# A helical minibinder against RecX

The starting design was an 80-residue helical minibinder directed at the regulatory protein RecX from Pelistega ratti. Every structure and binding effect described here was computed, not measured.

Target sequence: MPYQTEEIQTTNGQPTNIPSSKPINLLNKAVMLLSRREYSEQELRQKLYRYTDDEVAINQVITRLQKEKWQSDTRFAENFVSSKQTRWGSQKIIQALSKHHLEQDTLVDIKMSLRETEYERALVVWNKKFKGQKATTPQEKAKQMRFLASRGFSADIVRKIVF

Starting binder: MSELERRLRQAQSPSLTFGEFLRILRKFRREYPEQFEEFLRQVDEKAEGYPEDDLRAFFELRRNSFQEFLEGFIESAESQ

This is the structural model for those sequences.
Amino acid sequence: MPYQTEEIQTTNGQPTNIPSSKPINLLNKAVMLLSRREYSEQELRQKLYRYTDDEVAINQVITRLQKEKWQSDTRFAENFVSSKQTRWGSQKIIQALSKHHLEQDTLVDIKMSLRETEYERALVVWNKKFKGQKATTPQEKAKQMRFLASRGFSADIVRKIVF
Amino acid sequence: MSELERRLRQAQSPSLTFGEFLRILRKFRREYPEQFEEFLRQVDEKAEGYPEDDLRAFFELRRNSFQEFLEGFIESAESQ
Repeated sequence: MPYQTEEIQTTNGQPTNIPSSKPINLLNKAVMLLSRREYSEQELRQKLYRYTDDEVAINQVITRLQKEKWQSDTRFAENFVSSKQTRWGSQKIIQALSKHHLEQDTLVDIKMSLRETEYERALVVWNKKFKGQKATTPQEKAKQMRFLASRGFSADIVRKIVF
Repeated sequence: MSELERRLRQAQSPSLTFGEFLRILRKFRREYPEQFEEFLRQVDEKAEGYPEDDLRAFFELRRNSFQEFLEGFIESAESQ
């Protein structure tokens, strides 16, 4: 009998006792997440904490993913904006992105880019909701303004469309 | 030619990057969500006990597994 004992293997989603390193197992879990969609670094880090509290191992996996461009905050943000800009104004998009701890320069660039198209996007959203019917009473104007504001469109854009 | 056969050819491209592979997977997920989850379960099971230190080998395991999965899925759909 060998005088050394090997660790017992466990099923997927369980701690593994094979002669593997933590980065390899954690890498698999990270890539399974990335196979579904783009993730921000912050989101991915929080998901990986479900498997371990080893900060060094998590950092090593994230660094490897970023070096190979398998994870990118820029791509995450671009996909998020592309997905939401048809329904949301810049204020709501930026608020939703704030929890992802993106670089401030990135957020500024996104805000500026969204501003350039905000009127046209708001008009599409307005027309879809109100079927092109301009408000004729103060009550209907207030209703239309509240709707567009709740979608995160700026006050100057909202006034421009409703009035 | 079906969307499945197109995905198979894309996955077989010798110049495919892992980023491009992930985009193929995400599109497959939108088209066939149940089959996508079955694929992920199978590849996770294959990776059990044999983790890869080499990122190229890690990618090739998933790429080859996806090709095999699609071939089986196409074959099953054609036998109906």

The binder lay across a mostly helical patch of RecX. From its helix 2, Phe18 touched the target's Val31 and Trp70, Leu22 and Leu25 rested on target Ser35, and Arg26 and Arg29 hydrogen-bonded to the target backbone around Arg36. From helix 3, Phe36, Glu37 and Leu40 surrounded the target's Arg36, while Asp44 formed a salt bridge with target Lys29. From helix 4, Leu55 and Phe58 met the target's Trp70, and Arg62 hydrogen-bonded to target Asn28.

Each candidate was made from the parent sequence, the best design up to that point, and compared with it.

## F58Y

F58Y ranked lower than the parent sequence. In binder helix 4, Phe58 had packed against the target's Leu27, Asn28, Val31 and Trp70. Tyrosine added a hydrogen bond to target Asn25 but left Val31 and Trp70, and binder Phe18 also lost Val31. New packing by binder Leu55 and Phe59 apparently did not compensate, and the mutation was dropped.

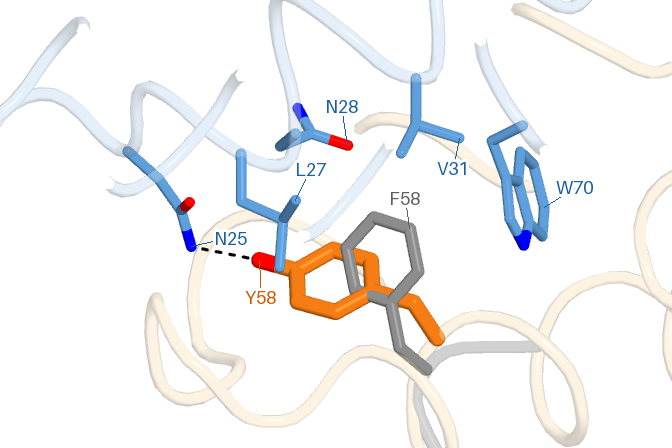
F58Y beside target Asn25, Leu27, Asn28, Val31 and Trp70, with the old side chain gray, the new one orange and target residues blue. Dashes in these pictures mark polar contacts in a single prediction; the discussion ignores those that don't recur across predictions.

## F36M

F36M produced a large predicted loss and was discarded. The ring in binder helix 3 had lain against the target's Ser35 and Arg36, and with methionine the complex could not be modelled reliably. A flexible chain may be a poor substitute for a flat aromatic face beside arginine.

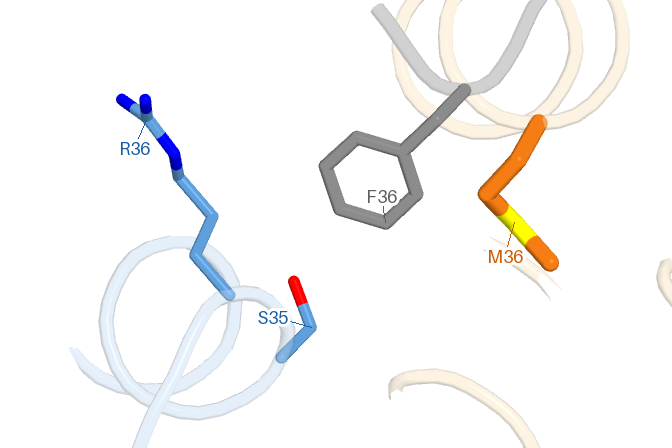
F36M with target Ser35 and Arg36.

## R26S, R29I and F36Y

The candidate carrying R26S, R29I and F36Y was far inferior by the score and was rejected. Binder Arg26 had hydrogen-bonded to the backbone of target Leu34 and Arg37 and paired with Glu38, while binder Arg29 had bonded to the backbone of target Arg36. Serine and isoleucine cannot reproduce that reach and charge. However, the neighboring ring also gained a hydroxyl, and no dependable pose emerged to separate the effects.

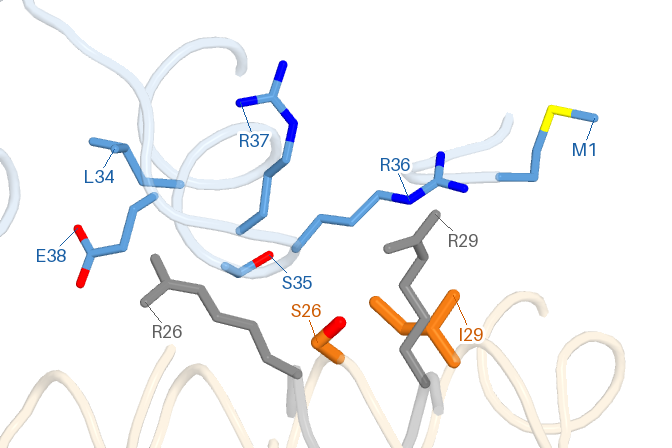
R26S and R29I near target Leu34, Ser35, Arg36, Arg37 and Glu38.

## R62Y

R62Y improved predicted binding and entered the parent sequence. Arginine in binder helix 4 had hydrogen-bonded to the target's Asn28. Tyrosine bonded to both the side chain and backbone of that residue and packed on target Val31, so a ring with a polar tip seemed to suit this mixed surface. Nearby, binder Phe58 gave up target Val31 and Trp70, while binder Phe59 gained Trp70.

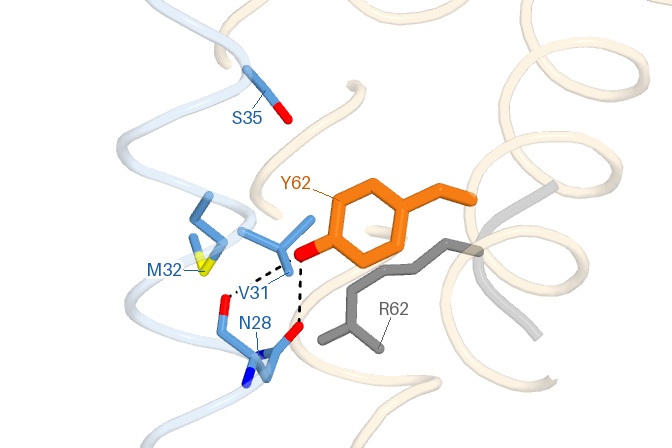
R62Y with target Asn28, Val31, Met32 and Ser35.

## F18M, L22Q and L55M

Together, F18M, L22Q and L55M ranked far lower and were not kept. The binder shifted on the target. Its Met18 added target Glu68 to the Trp70 contact, its residue 22 left target Ser35 to hydrogen-bond with Trp70 and Arg75, and its residue 55 traded target Glu68 and Trp70 for Gln60 and Val61. Binder Arg26 and Arg56 ended up near target arginines, and binder Tyr62 lost a hydrogen bond to target Asn28. The displacement probably cost more than the new contacts returned, though no single mutation could be blamed.

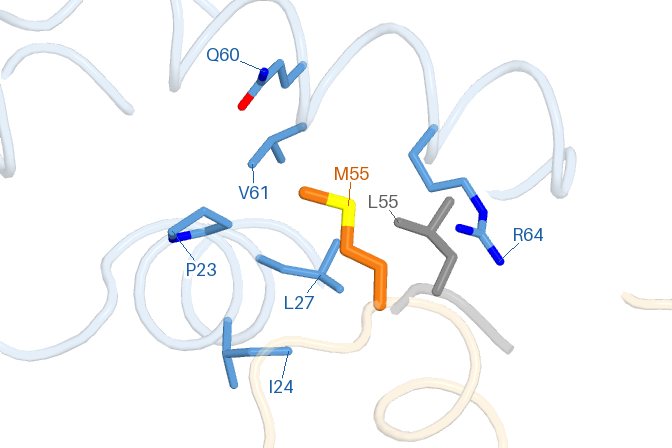
L55M near target Leu27, Gln60, Val61 and Arg64, with the old binder laid onto the new pose.

## F59Y

F59Y left predicted binding essentially unchanged. Either ring in binder helix 4 packed on the target's Trp70, and the hydroxyl found no target partner. Phenylalanine stayed.

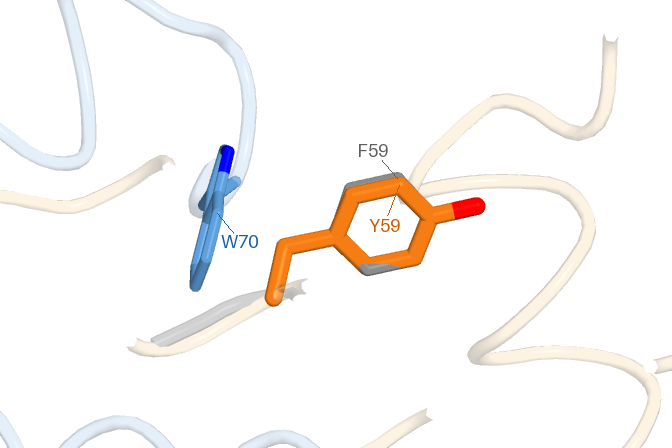
F59Y beside target Trp70.

## G19L

G19L brought a predicted gain and was carried forward. Glycine in binder helix 2 had made no lasting target contact, whereas leucine packed against the target's Arg75. Arginine's long stem offers a surface for nonpolar groups, and leucine also favors a helix more than glycine does. Either effect could have contributed.

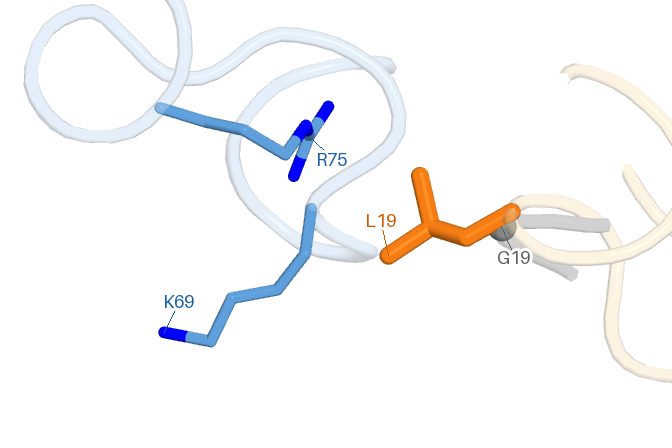
G19L with target Lys69 and Arg75.

## G49S, D53N and F73L

With G49S, D53N and F73L, the candidate ranked about level with the parent sequence, which was retained. Binder loop position 49 and helix 4 position 73 had no persistent target contact before or after. Binder Asp53, also in the loop, had only grazed the target's Leu27 and Arg64, and asparagine still grazed Arg64, so little was at stake.

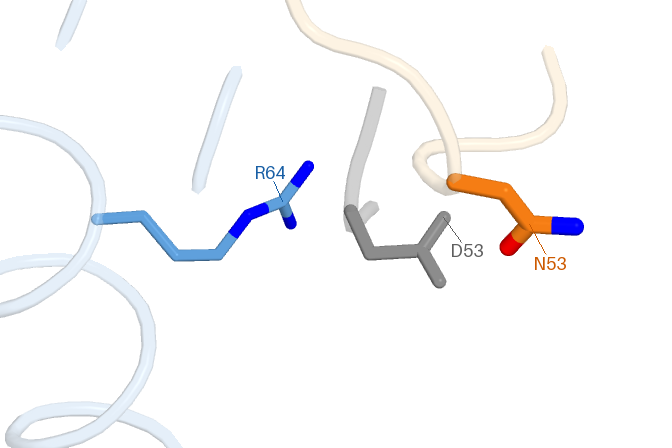
D53N near target Arg64.

## L25N

Predicted binding was reduced by L25N, and leucine was kept. It had packed from binder helix 2 onto the target's Ser35, which asparagine hardly reached. Binder Arg29 also lost its hydrogen bond to the backbone of target Arg36, although binder Tyr62 regained one to the backbone of target Asn28. Leucine's nonpolar bulk may have steadied this part of the interface.

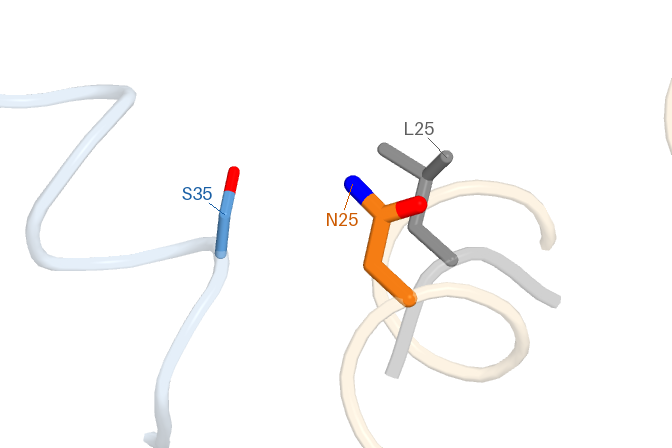
L25N beside target Ser35.

## F18M, Y50P and F58Y

The combination of F18M, Y50P and F58Y was superior by the score and became the parent sequence. Binder Met18 kept target Trp70 but not Val31. Proline in the binder loop gave up Tyr50's backbone hydrogen bond to target Asn25, while binder Tyr58 formed a bond to that asparagine and kept target Leu27 and Asn28. Binder Leu22 moved from target Leu34 and Ser35 to Trp70, and binder Leu55 added target Leu65.

F58Y alone had ranked lower, but by now Phe58 no longer had the Val31 and Trp70 contacts to lose. That may have made the exchange cheaper, although the gain could not be assigned to any one mutation.

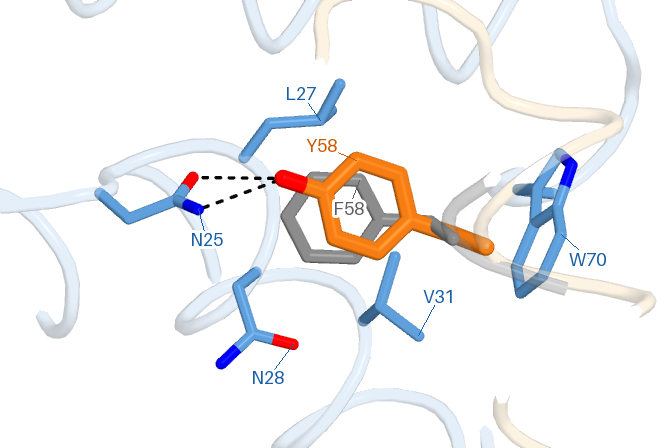
F58Y with target Asn25, Leu27, Asn28, Val31 and Trp70.

## D44E

D44E made no appreciable difference to predicted binding and was not adopted. The longer acid in binder helix 3 preserved the salt bridge to target Lys29 and the packing on Met32, but lost the hydrogen bond to Asn28. That bond appeared dispensable here.

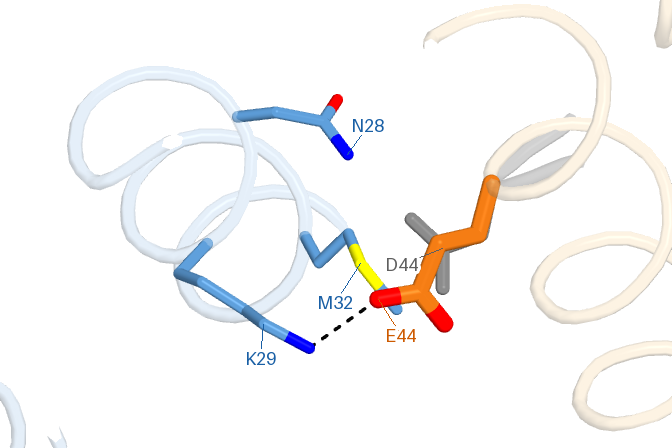
D44E with target Asn28, Lys29 and Met32.

## E48K

E48K ranked about the same as the parent sequence. Glutamate in the binder loop had merely brushed the target's Lys22, and lysine made no regular contact. The position seemed too peripheral for its charge to matter, and glutamate remained.

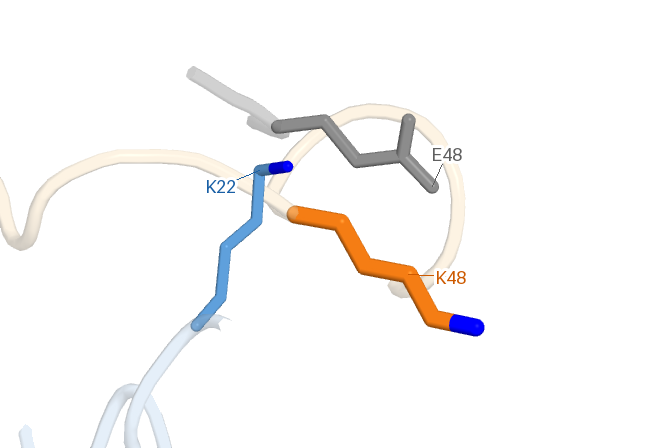
E48K near target Lys22.

## S76A

S76A was neutral by the score. Neither side chain at this position in binder helix 4 engaged the target, and serine was retained.

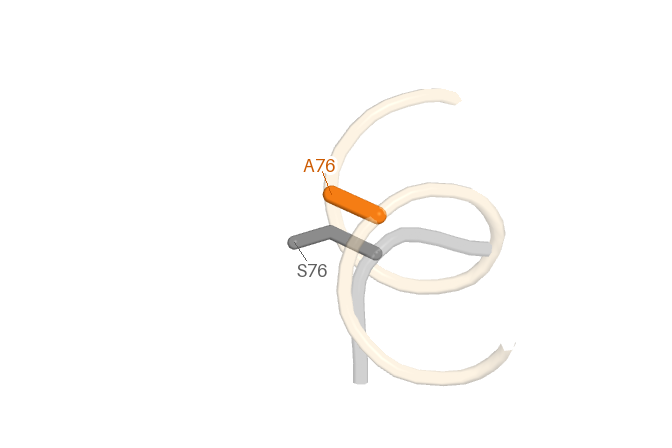
S76A, with no target residue close enough to be drawn.

## L22F

L22F gave neither a clear predicted gain nor a loss. Leucine in binder helix 2 had touched the target's Trp70, and the larger ring also reached Val31, Leu34 and Ser35. The contacts did not explain why this broader packing brought no benefit. Leucine stayed.

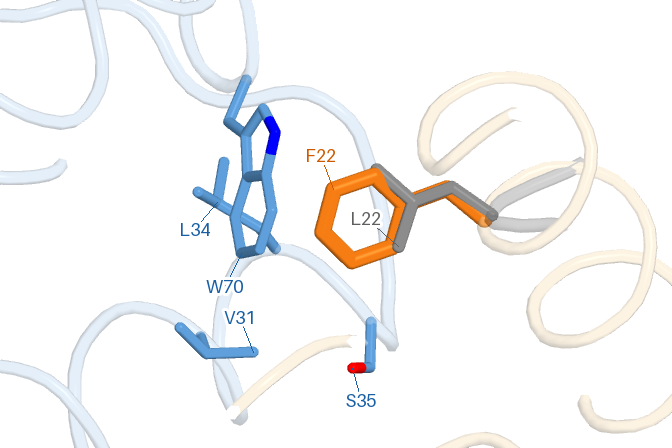
L22F among target Val31, Leu34, Ser35 and Trp70.

## R29Q

The R29Q candidate was predicted to bind worse and was set aside. Arginine in binder helix 2 had packed on the target's Arg36 and hydrogen-bonded to its backbone, whereas the shorter glutamine scarcely met it. Those interactions apparently outweighed any repulsion between the neighboring positive charges.

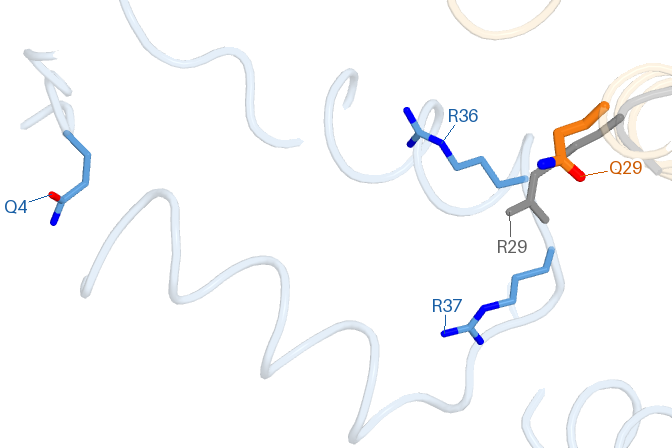
R29Q near target Arg36 and Arg37.

## F36I, D44E and Y62N

F36I, D44E and Y62N together caused a large predicted loss and were rejected. No trustworthy pose remained. Since D44E had been tolerated alone, suspicion fell on the removal of the binder's rings, Phe36 from target Ser35 and Arg36, and Tyr62 from target Asn28 and Val31. Their separate shares were unknown.

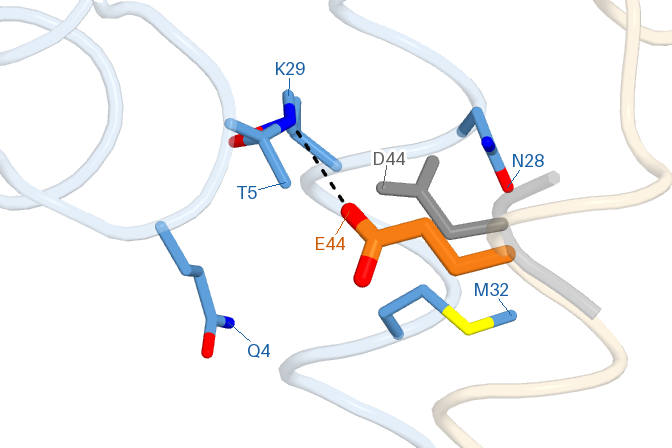
D44E near target Asn28, Lys29 and Met32.

## L22I, E37L and L55I

The candidate with L22I, E37L and L55I ranked far below the parent sequence and was discarded. Its placement was too uncertain to assign contacts. Leucine at binder position 37 could not keep the salt bridge to target Arg36. Isoleucine, which branches nearer the backbone, may also have fitted poorly where binder Leu22 had met target Trp70, or where binder Leu55 had met target Leu27, Arg64, Leu65, Glu68 and Trp70. None of these mutations was tested alone.

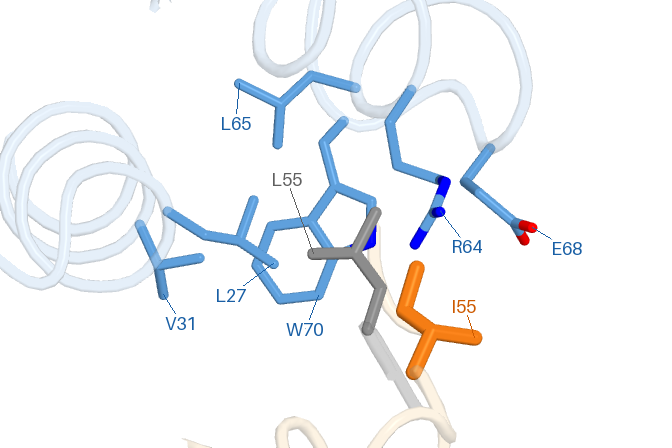
L55I with target Leu27, Val31, Arg64, Leu65, Glu68 and Trp70, with the variant laid onto the earlier design's pose.

## The final design

The best design carried F18M, G19L, Y50P, F58Y and R62Y. It ranked far higher than the start, and its interface was predicted with confidence.

Final binder: MSELERRLRQAQSPSLTMLEFLRILRKFRREYPEQFEEFLRQVDEKAEGPPEDDLRAYFELYRNSFQEFLEGFIESAESQ

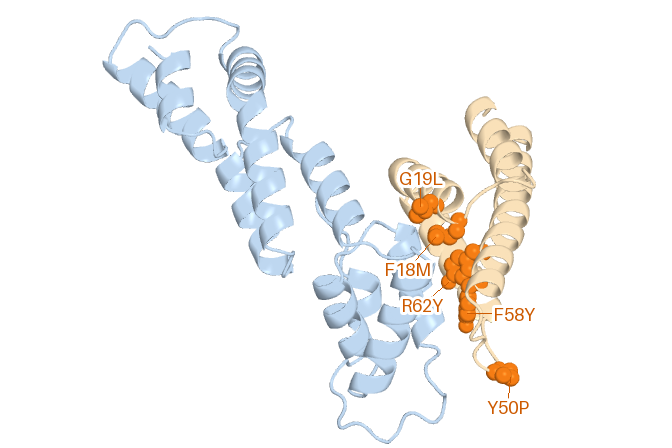
The final complex, with the target pale blue, the binder pale orange and side chains that differ from the start as orange spheres.

## What RecX wants from a binder

Around the target's Ser35 to Glu38, the predictions favored phenylalanine at binder position 36, leucine at 25 and arginine at 29, long enough to reach the target backbone. Binder Arg26 and Glu37 supplied salt bridges there, but were changed only alongside other residues.

Toward the target's Asn28 and Val31, the predictions favored tyrosine at binder position 62, and toward target Arg75, leucine at 19. Either acid at binder position 44 paired with target Lys29. Nonpolar side chains at binder positions 18, 22, 55 and 59 surrounded target Trp70, with room for a ring at 22 and a hydroxyl at 59. Binder Tyr58 was favored only in company with Met18 and Pro50, in a parent sequence that already held Tyr62 and Leu19.

The predictions argued against replacing the ring at binder position 36 with methionine, or putting shorter polar side chains at 25 and 29. Changing binder Leu22 and Leu55 together also warranted caution, since both candidates that did so ranked far lower, each with a third mutation. Changes at the margins, in binder positions 48, 49, 53, 73 and 76, offered no predicted benefit.